# Mutating a nanobody against a fungal SET domain-containing protein

Target, a SET domain-containing protein from Fungi incertae sedis: MPSNQECETDVNKPLSFNKDLSELVQVLKPLNGEKNFTSKLVSKVHFKAGQIIYPLKGLTLAKKRYTTVQIGENNHIELNSDLVYMNHSCDPSVNVDTDNRFVIAMKDIAPGAELTFFYPTTEWDMDQPFQCWCSHPKCIKEVQGAKYLPKHVFEENKYIFNSHILKLKASE

Starting nanobody, numbered sequentially along its chain: QVQLVETGGGLVQPGGSLRLSCTASGFEDLSLISTWYRQAPGKQRELVAVIILDGSGRNYTDSVRGRFTISRDNTKNMVYLQMNSLKPEDTAVYYCNVQSPNSWGQGTQVTVSS

Here is the predicted structure of the unmutated complex.
Amino acid sequence: MPSNQECETDVNKPLSFNKDLSELVQVLKPLNGEKNFTSKLVSKVHFKAGQIIYPLKGLTLAKKRYTTVQIGENNHIELNSDLVYMNHSCDPSVNVDTDNRFVIAMKDIAPGAELTFFYPTTEWDMDQPFQCWCSHPKCIKEVQGAKYLPKHVFEENKYIFNSHILKLKASE
Amino acid sequence: QVQLVETGGGLVQPGGSLRLSCTASGFEDLSLISTWYRQAPGKQRELVAVIILDGSGRNYTDSVRGRFTISRDNTKNMVYLQMNSLKPEDTAVYYCNVQSPNSWGQGTQVTVSS
Repeated sequence: MPSNQECETDVNKPLSFNKDLSELVQVLKPLNGEKNFTSKLVSKVHFKAGQIIYPLKGLTLAKKRYTTVQIGENNHIELNSDLVYMNHSCDPSVNVDTDNRFVIAMKDIAPGAELTFFYPTTEWDMDQPFQCWCSHPKCIKEVQGAKYLPKHVFEENKYIFNSHILKLKASE
Repeated sequence: QVQLVETGGGLVQPGGSLRLSCTASGFEDLSLISTWYRQAPGKQRELVAVIILDGSGRNYTDSVRGRFTISRDNTKNMVYLQMNSLKPEDTAVYYCNVQSPNSWGQGTQVTVSS
């Protein structure tokens, strides 16, 4: 286990939050066999663009699987919270900062609006790729991880890739 | 090589003002998120202000809201922190951070003292 991963610095841990995550967000799950409705994480409150939503805390190292988030070139973690229900979007509402260990609003998020992030900003080579149906004009169509992104997606300055993704890209 | 350099710190009396600058070099474009943090002796480093995109989103920690203003100039690759109505509690080393790549400056000291 890398020693620097377990060392929380003051810069990696914003001020203590006074609220539990359950006061801020809610998981919406499919009702009784609804096949076309995927679980999603929605806001219960208003977040302003630039607002830290929640710290990434209580993380445990894990083998890569569909519930994990990649935090290093070879390291994955379980979020151990309802943050795991954040879906992919090619026009995301939040950014997951694995270097500084928080989730931050990229736009104003009204109550009831979904928290989504661009999965390739944390995931290099996903075990379970899937097709994106967001219909955004610049949708990447397939979500496979940053390894498979066209070069122009990195060059457009649209997404904020975490340090481990940039390191892996440079090593290709 | 990406480098950030903070300038504009110094000694100022309570109620005074300072403007911090963060100069970025080795970037093609500044990251979509730029942040000022501060760390006082014996305290945790804390987020002070965030600016997203070309100023469309700005946010501040509660203790500085209404007194500090973050801004950026993308043509110069500069991020600024205007600090007004300074208090002794604002004494700290101030750091600029950008993400993608995650980069930090060396910091600039702000001291608010009579």

All structures and outcomes here are computed predictions, plausible but unverified by experiment.

## Round 1

Problem: The binder's D29, in CDR1, grazes the target's N157. After mutating D to S at position 29, is binding predicted to be more or less avid?

Solution: More avid, it seems, and the variant becomes the incumbent. S29 still only grazes N157, while binder I33 gains target I104. Shedding a negative charge may help.

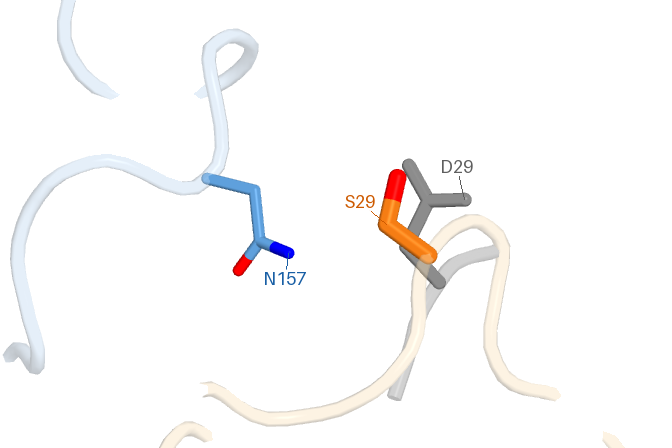
D to S at position 29 near target N157, with the old side chain gray, the new one orange and target residues blue. These views use one predicted model apiece and draw its polar contacts as dashes; the discussion ignores those that don't recur across predictions.

## Round 2

Problem: Binder S29 brushes target N157; in CDR2, L53 has no steady partner and N59 meets target G50 and Q51. Would S to R at position 29, L to R at 53 and N to S at 59 make a stronger or weaker predicted candidate?

Solution: Stronger, it seems, and all three are kept. R29 rests against N157, perhaps through its longer reach, R53 remains unengaged, and S59 retains only G50. Their contributions cannot be separated here.

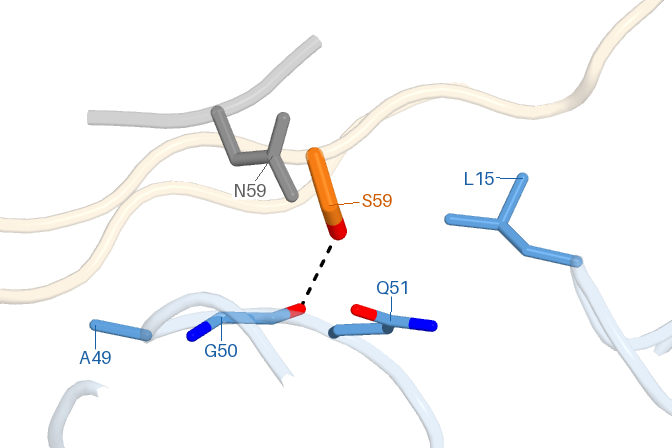
N to S at position 59, with target G50 and Q51.

## Round 3

Problem: In CDR3, S100 hydrogen-bonds to the backbone of target F161, and P101 skims target L166. With S to E at position 100 and P to D at 101, does the modelled binder hold on as well?

Solution: No, far less well. The binder shifts, E100 merely brushes target S163 and L166, and D101 hardly reaches K167. Losing the hydrogen bond and proline's rigidity may both matter.

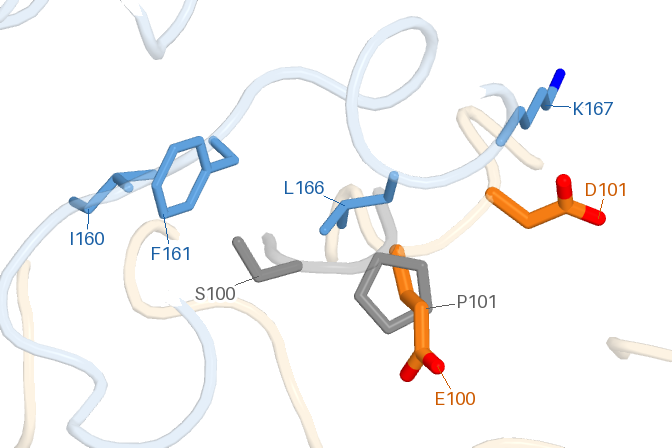
S to E at position 100 and P to D at 101, with target F161, L166 and K167.

## Round 4

Problem: Binder I52 lies against target A49, G50 and M106, while R53 has no regular contact. After I to Y at position 52 and R to Y at 53, is predicted binding more or less avid?

Solution: Much less avid, it seems, and the model cannot place the binder reliably. Adjacent aromatic rings may crowd this part of CDR2.

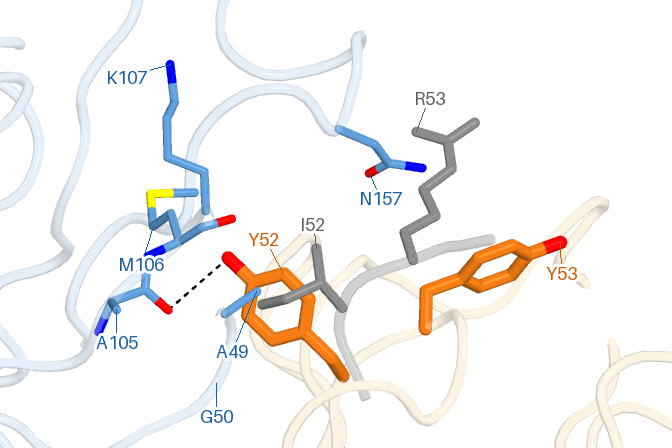
I to Y at position 52 and R to Y at 53, with target A49, G50 and M106.

## Round 5

Problem: Binder L32 nestles against target M106, K158, Y159 and I160, and G57 grazes target A49. Would L to I at position 32 with G to R at 57 be a stronger or weaker candidate?

Solution: Far weaker, the model predicts, with no trustworthy arrangement. Isoleucine branches closer to the backbone and arginine is much bulkier than glycine, so either could spoil the fit.

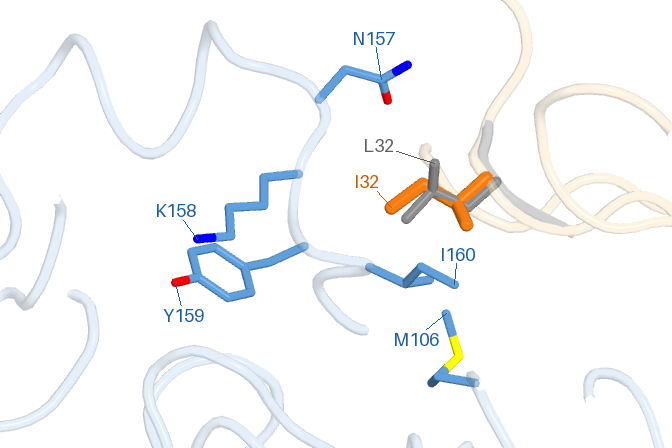
L to I at position 32, with target M106 and K158 to I160.

## Round 6

Problem: Binder S59 touches target G50. With S to N at position 59, a reversal, does the modelled binder hold on as well?

Solution: Yes, about as well, and the incumbent keeps serine. N59 regains target Q51 without evident benefit, suggesting that round 2's gain came from one or both arginines.

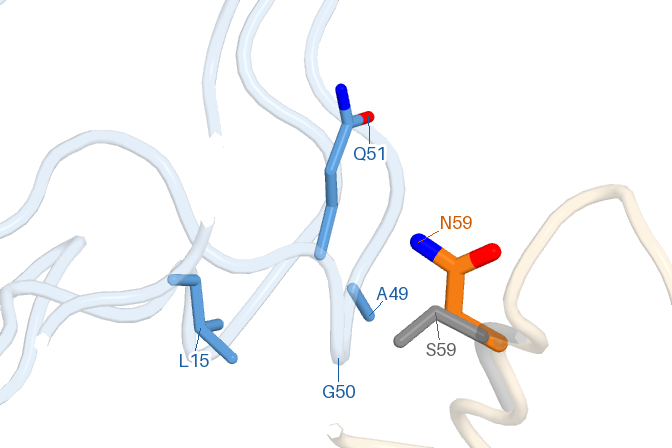
S to N at position 59, with target G50 and Q51.

## Round 7

Problem: Binder R29 leans on target N157, and N102, in CDR3, on target D99. After R to Y at position 29 and N to D at 102, is predicted binding more or less avid?

Solution: Much more avid, it seems, and this becomes the incumbent. The binder shifts, setting Y29 against the target's helical residues F154, L166, K169 and A170, while D102 forms a salt bridge with target K167. Binder E28 gains target A170, I33 trades I104 for F102, and Y37 hydrogen-bonds to N100, though L32 gives up M106 and Y159. Covering a largely nonpolar patch and pairing opposite charges could both contribute.

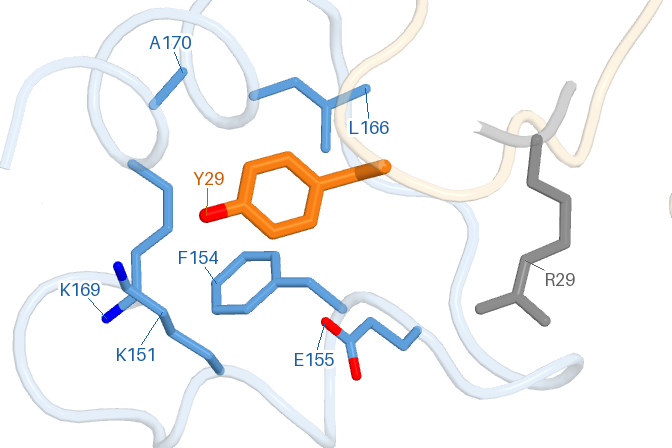
R to Y at position 29, with target F154, L166, K169 and A170 and the old binder overlaid on the new pose.

## Round 8

Problem: Binder G57 sits lightly against target A49 and G50. Would G to H at position 57 make a stronger or weaker candidate?

Solution: Far weaker by prediction, with no dependable placement. The loop may lack room for a side chain, or need a backbone shape that glycine adopts most easily.

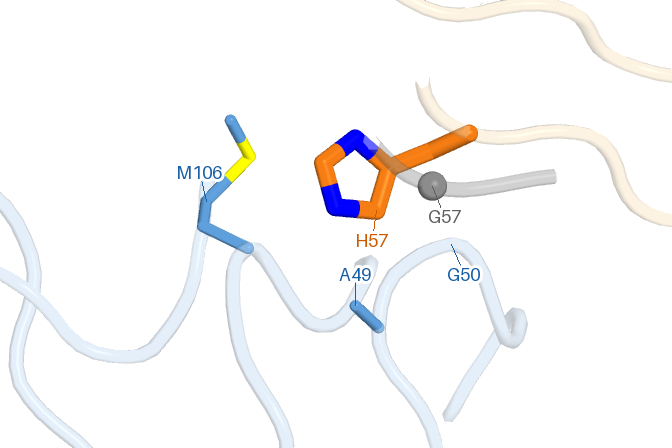
G to H at position 57, with target A49 and G50.

## Round 9

Problem: Binder L32 now touches target N157, and V50, in CDR2, covers target F102 and I104. With L to K at position 32 and V to D at 50, does the modelled binder hold on as well?

Solution: No, far less well, and its position becomes uncertain. Both mutations swap hydrocarbon for charge, and burying aspartate against phenylalanine and isoleucine is probably costly.

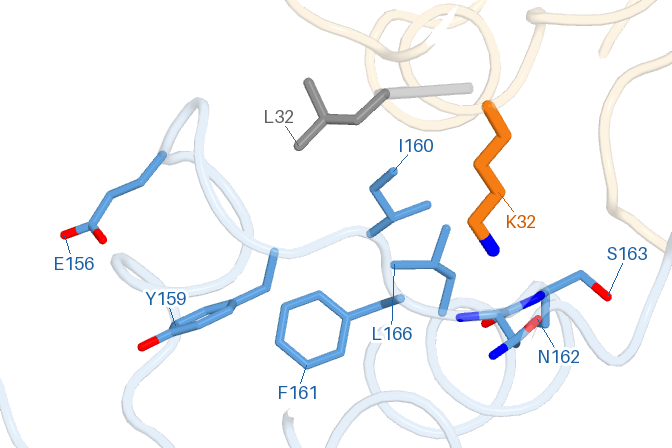
L to K at position 32, overlaid on the incumbent's pose, with target Y159, I160 and F161.

## Round 10

Problem: Binder Y29 spans target F154, L166, K169 and A170. After Y to I at position 29, is predicted binding more or less avid?

Solution: Much less avid, it seems. I29 reaches only L166, binder E28 and I33 lose target A170 and F102, and framework R45 loses its backbone hydrogen bond to target K13. Being hydrophobic is apparently insufficient; tyrosine's length and flat ring probably matter.

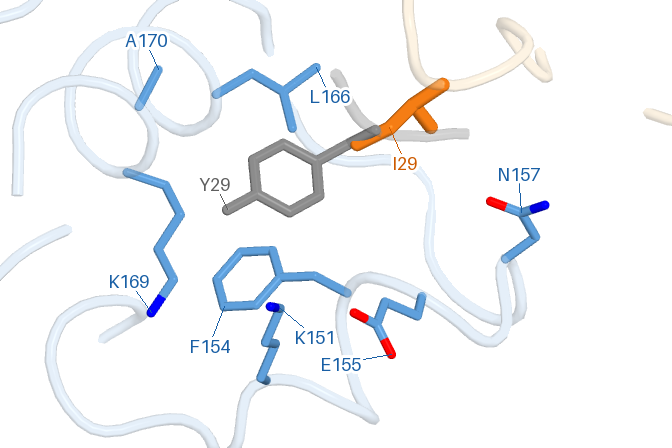
Y to I at position 29, with target F154, L166, K169 and A170.

## Round 11

Problem: Binder S56 skims target A49, and S59 now hydrogen-bonds to the backbone of target G50. Would S to Y at position 56 with S to A at 59 be a stronger or weaker candidate?

Solution: Far weaker, the model predicts, and it finds no convincing complex. Alanine cannot make that hydrogen bond, and tyrosine may crowd the loop.

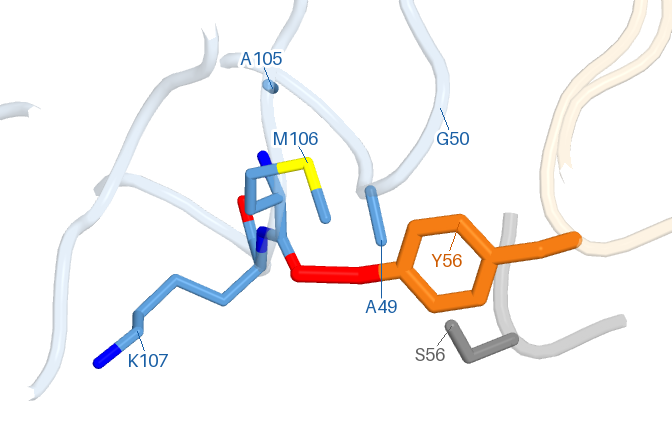
S to Y at position 56, with target A49 and G50.

## Round 12

Problem: Binder S56 is just within reach of target A49, while Q99, in CDR3, hydrogen-bonds to the backbone of target F161. With S to I at position 56 and Q to D at 99, does the modelled binder hold on as well?

Solution: No, far less well, with no reliable docking. Aspartate is shorter than glutamine and cannot normally donate a hydrogen bond, though bulk at 56 could also be responsible.

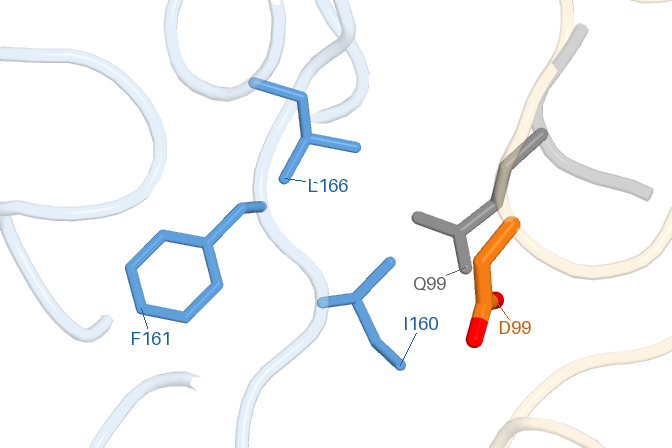
Q to D at position 99, with target I160 and F161.

## Round 13

Problem: Binder L32 rests against target N157, which D54, in CDR2, only brushes. After L to F at position 32 and D to K at 54, is predicted binding more or less avid?

Solution: Much less avid, it seems. F32 adds target Y159 and I160, but K54 finds no lasting partner, binder Y29 loses target F154 and K169, and E28 loses A170. The larger ring may pry CDR1 from the helical patch, although the charge reversal could share the blame.

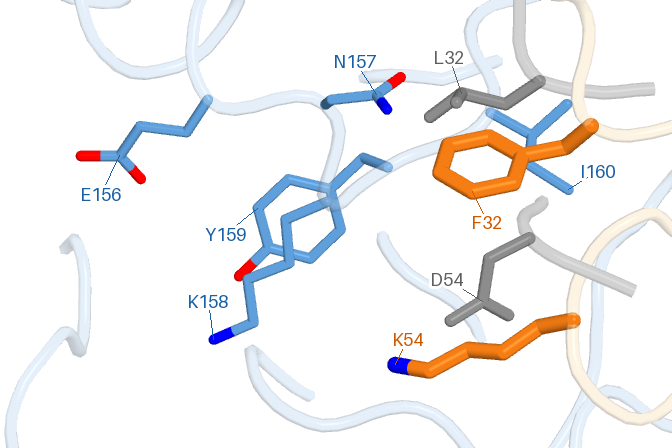
L to F at position 32 and D to K at 54, with target N157, Y159 and I160.

## Round 14

Problem: Binder I33, in CDR1, contacts target F102 and I160. Would I to Y at position 33 make a stronger or weaker candidate?

Solution: Far weaker by prediction. Y33 hydrogen-bonds to target N95 and D97 and adds contact with I104 and M106, yet binder Y29 again loses target F154 and K169, and E28 loses A170. Making room for the ring seems to cost more than its new contacts repay.

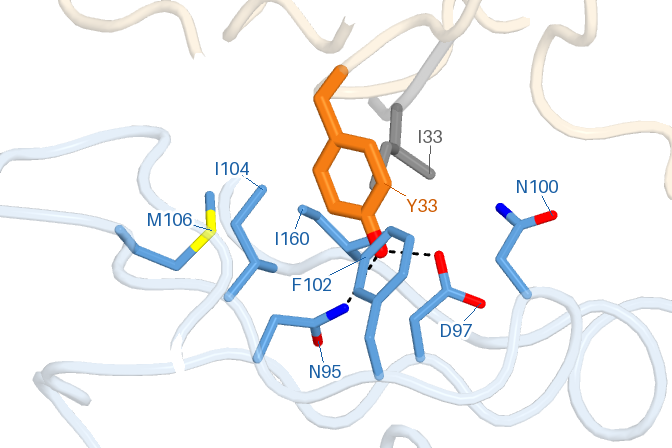
I to Y at position 33, with target N95, D97, F102, I104, M106 and I160.

## Round 15

Problem: Binder L32 adjoins target N157. With L to P at position 32, does the modelled binder hold on as well?

Solution: No, less well. P32 meets target I160 instead, and binder R53 gains a hydrogen bond to target N157's backbone. The contacts do not explain the decline; proline may strain CDR1.

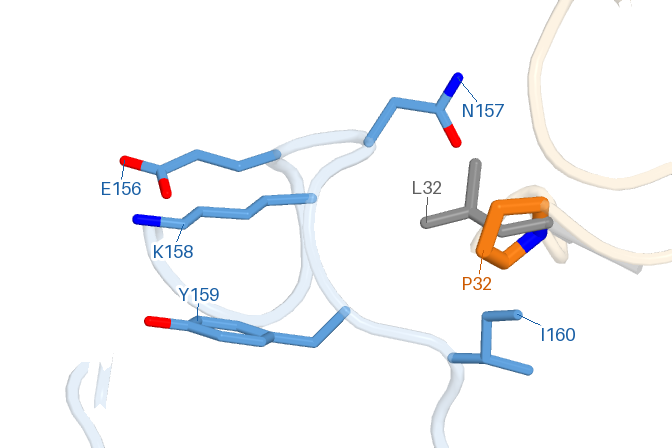
L to P at position 32, with target N157 and I160.

## Round 16

Problem: Binder Y29 covers target F154, L166, K169 and A170, and G57 grazes target A49 and G50. After Y to I at position 29 and G to S at 57, is predicted binding more or less avid?

Solution: Much less avid, it seems. Isoleucine alone was already costly, but now even the placement is doubtful, hinting that position 57 resists small side chains too.

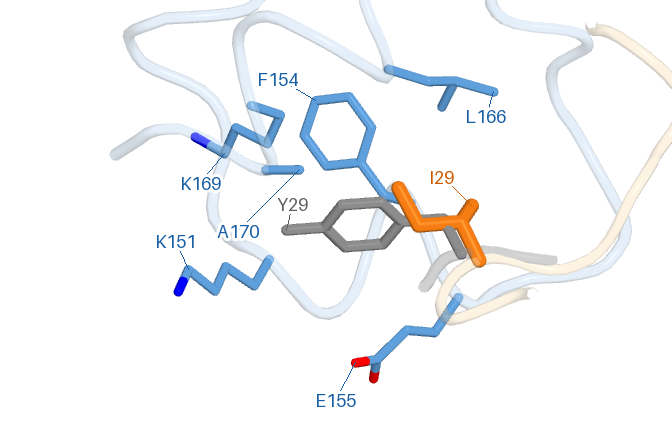
Y to I at position 29, overlaid on the incumbent's pose, with target F154, L166, K169 and A170.

## Round 17

Problem: In CDR1, E28 touches target A170, and T35 skims target N100. Would E to D at position 28 with T to N at 35 be a stronger or weaker candidate?

Solution: Far weaker, the model predicts, with no credible bound arrangement. Aspartate may fall short of A170, but such modest contacts hardly explain so large a drop.

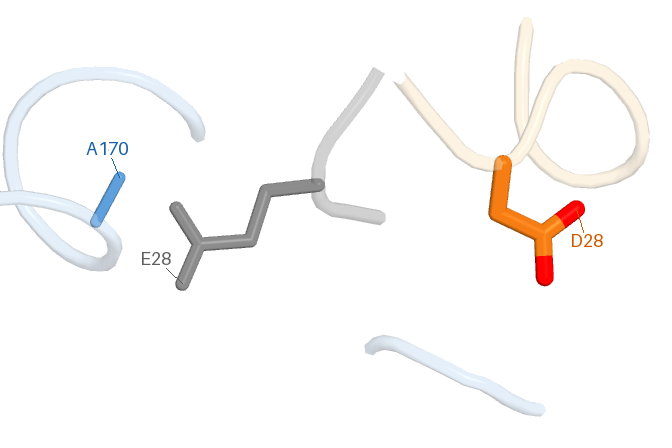
E to D at position 28, overlaid on the incumbent's pose, with target A170.

## Round 18

Problem: Binder Y29 occupies the helical patch, L32 meets target N157, and R53 hydrogen-bonds to the backbones of target M106 and K158. With Y to F at position 29, L to V at 32 and R to S at 53, does the modelled binder hold on as well?

Solution: No, far less well. The binder shifts and F29 disengages, while S53 contacts target I160 and V32 only grazes it. Losing arginine's hydrogen bonds may matter, but no single change, including removal of tyrosine's hydroxyl, is isolated.

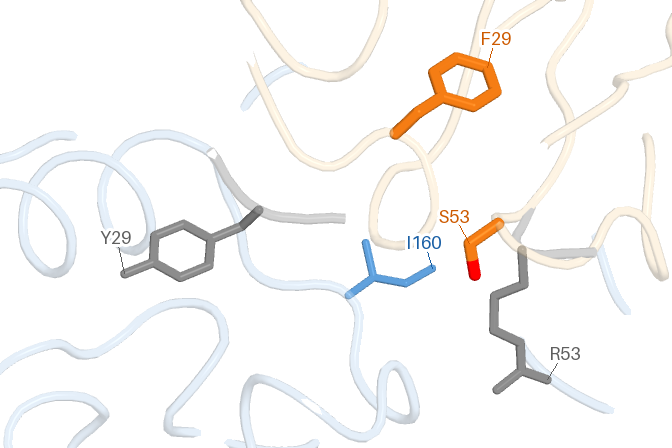
Y to F at position 29 and R to S at 53, with target I160 and the old binder overlaid on the new pose.

## What this target wants

The best design is round 7's, confidently modelled and predicted to bind far better than the start. It carries D to Y at position 29, L to R at 53, N to S at 59 and N to D at 102.

Final nanobody: QVQLVETGGGLVQPGGSLRLSCTASGFEYLSLISTWYRQAPGKQRELVAVIIRDGSGRSYTDSVRGRFTISRDNTKNMVYLQMNSLKPEDTAVYYCNVQSPDSWGQGTQVTVSS

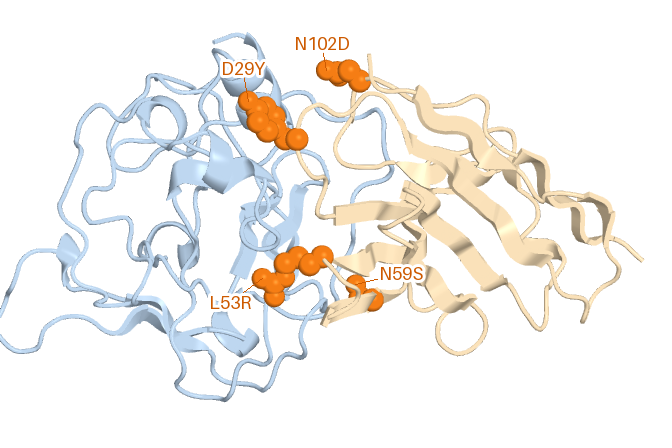
The final complex, with the target pale blue, the binder pale orange and side chains that differ from the start as orange spheres.

The predictions favor tyrosine at binder position 29, covering target F154, L166, K169 and A170, together with aspartate at 102 facing target K167. They favor keeping leucine at 32 and compact hydrophobic residues at 33, 50 and 52, against target F102, I104, M106 and I160. Polar binder residues R53, S59 and Q99 hydrogen-bond to the target's backbone, while framework positions 44 to 46, never varied, engage target N12 and K13.

The predictions disfavor replacing the binder's G57 and, less certainly, adding bulk at 56 or charge at 50. Above all, they argue against enlargements in CDR1 that gain local contacts while Y29 slips from its patch.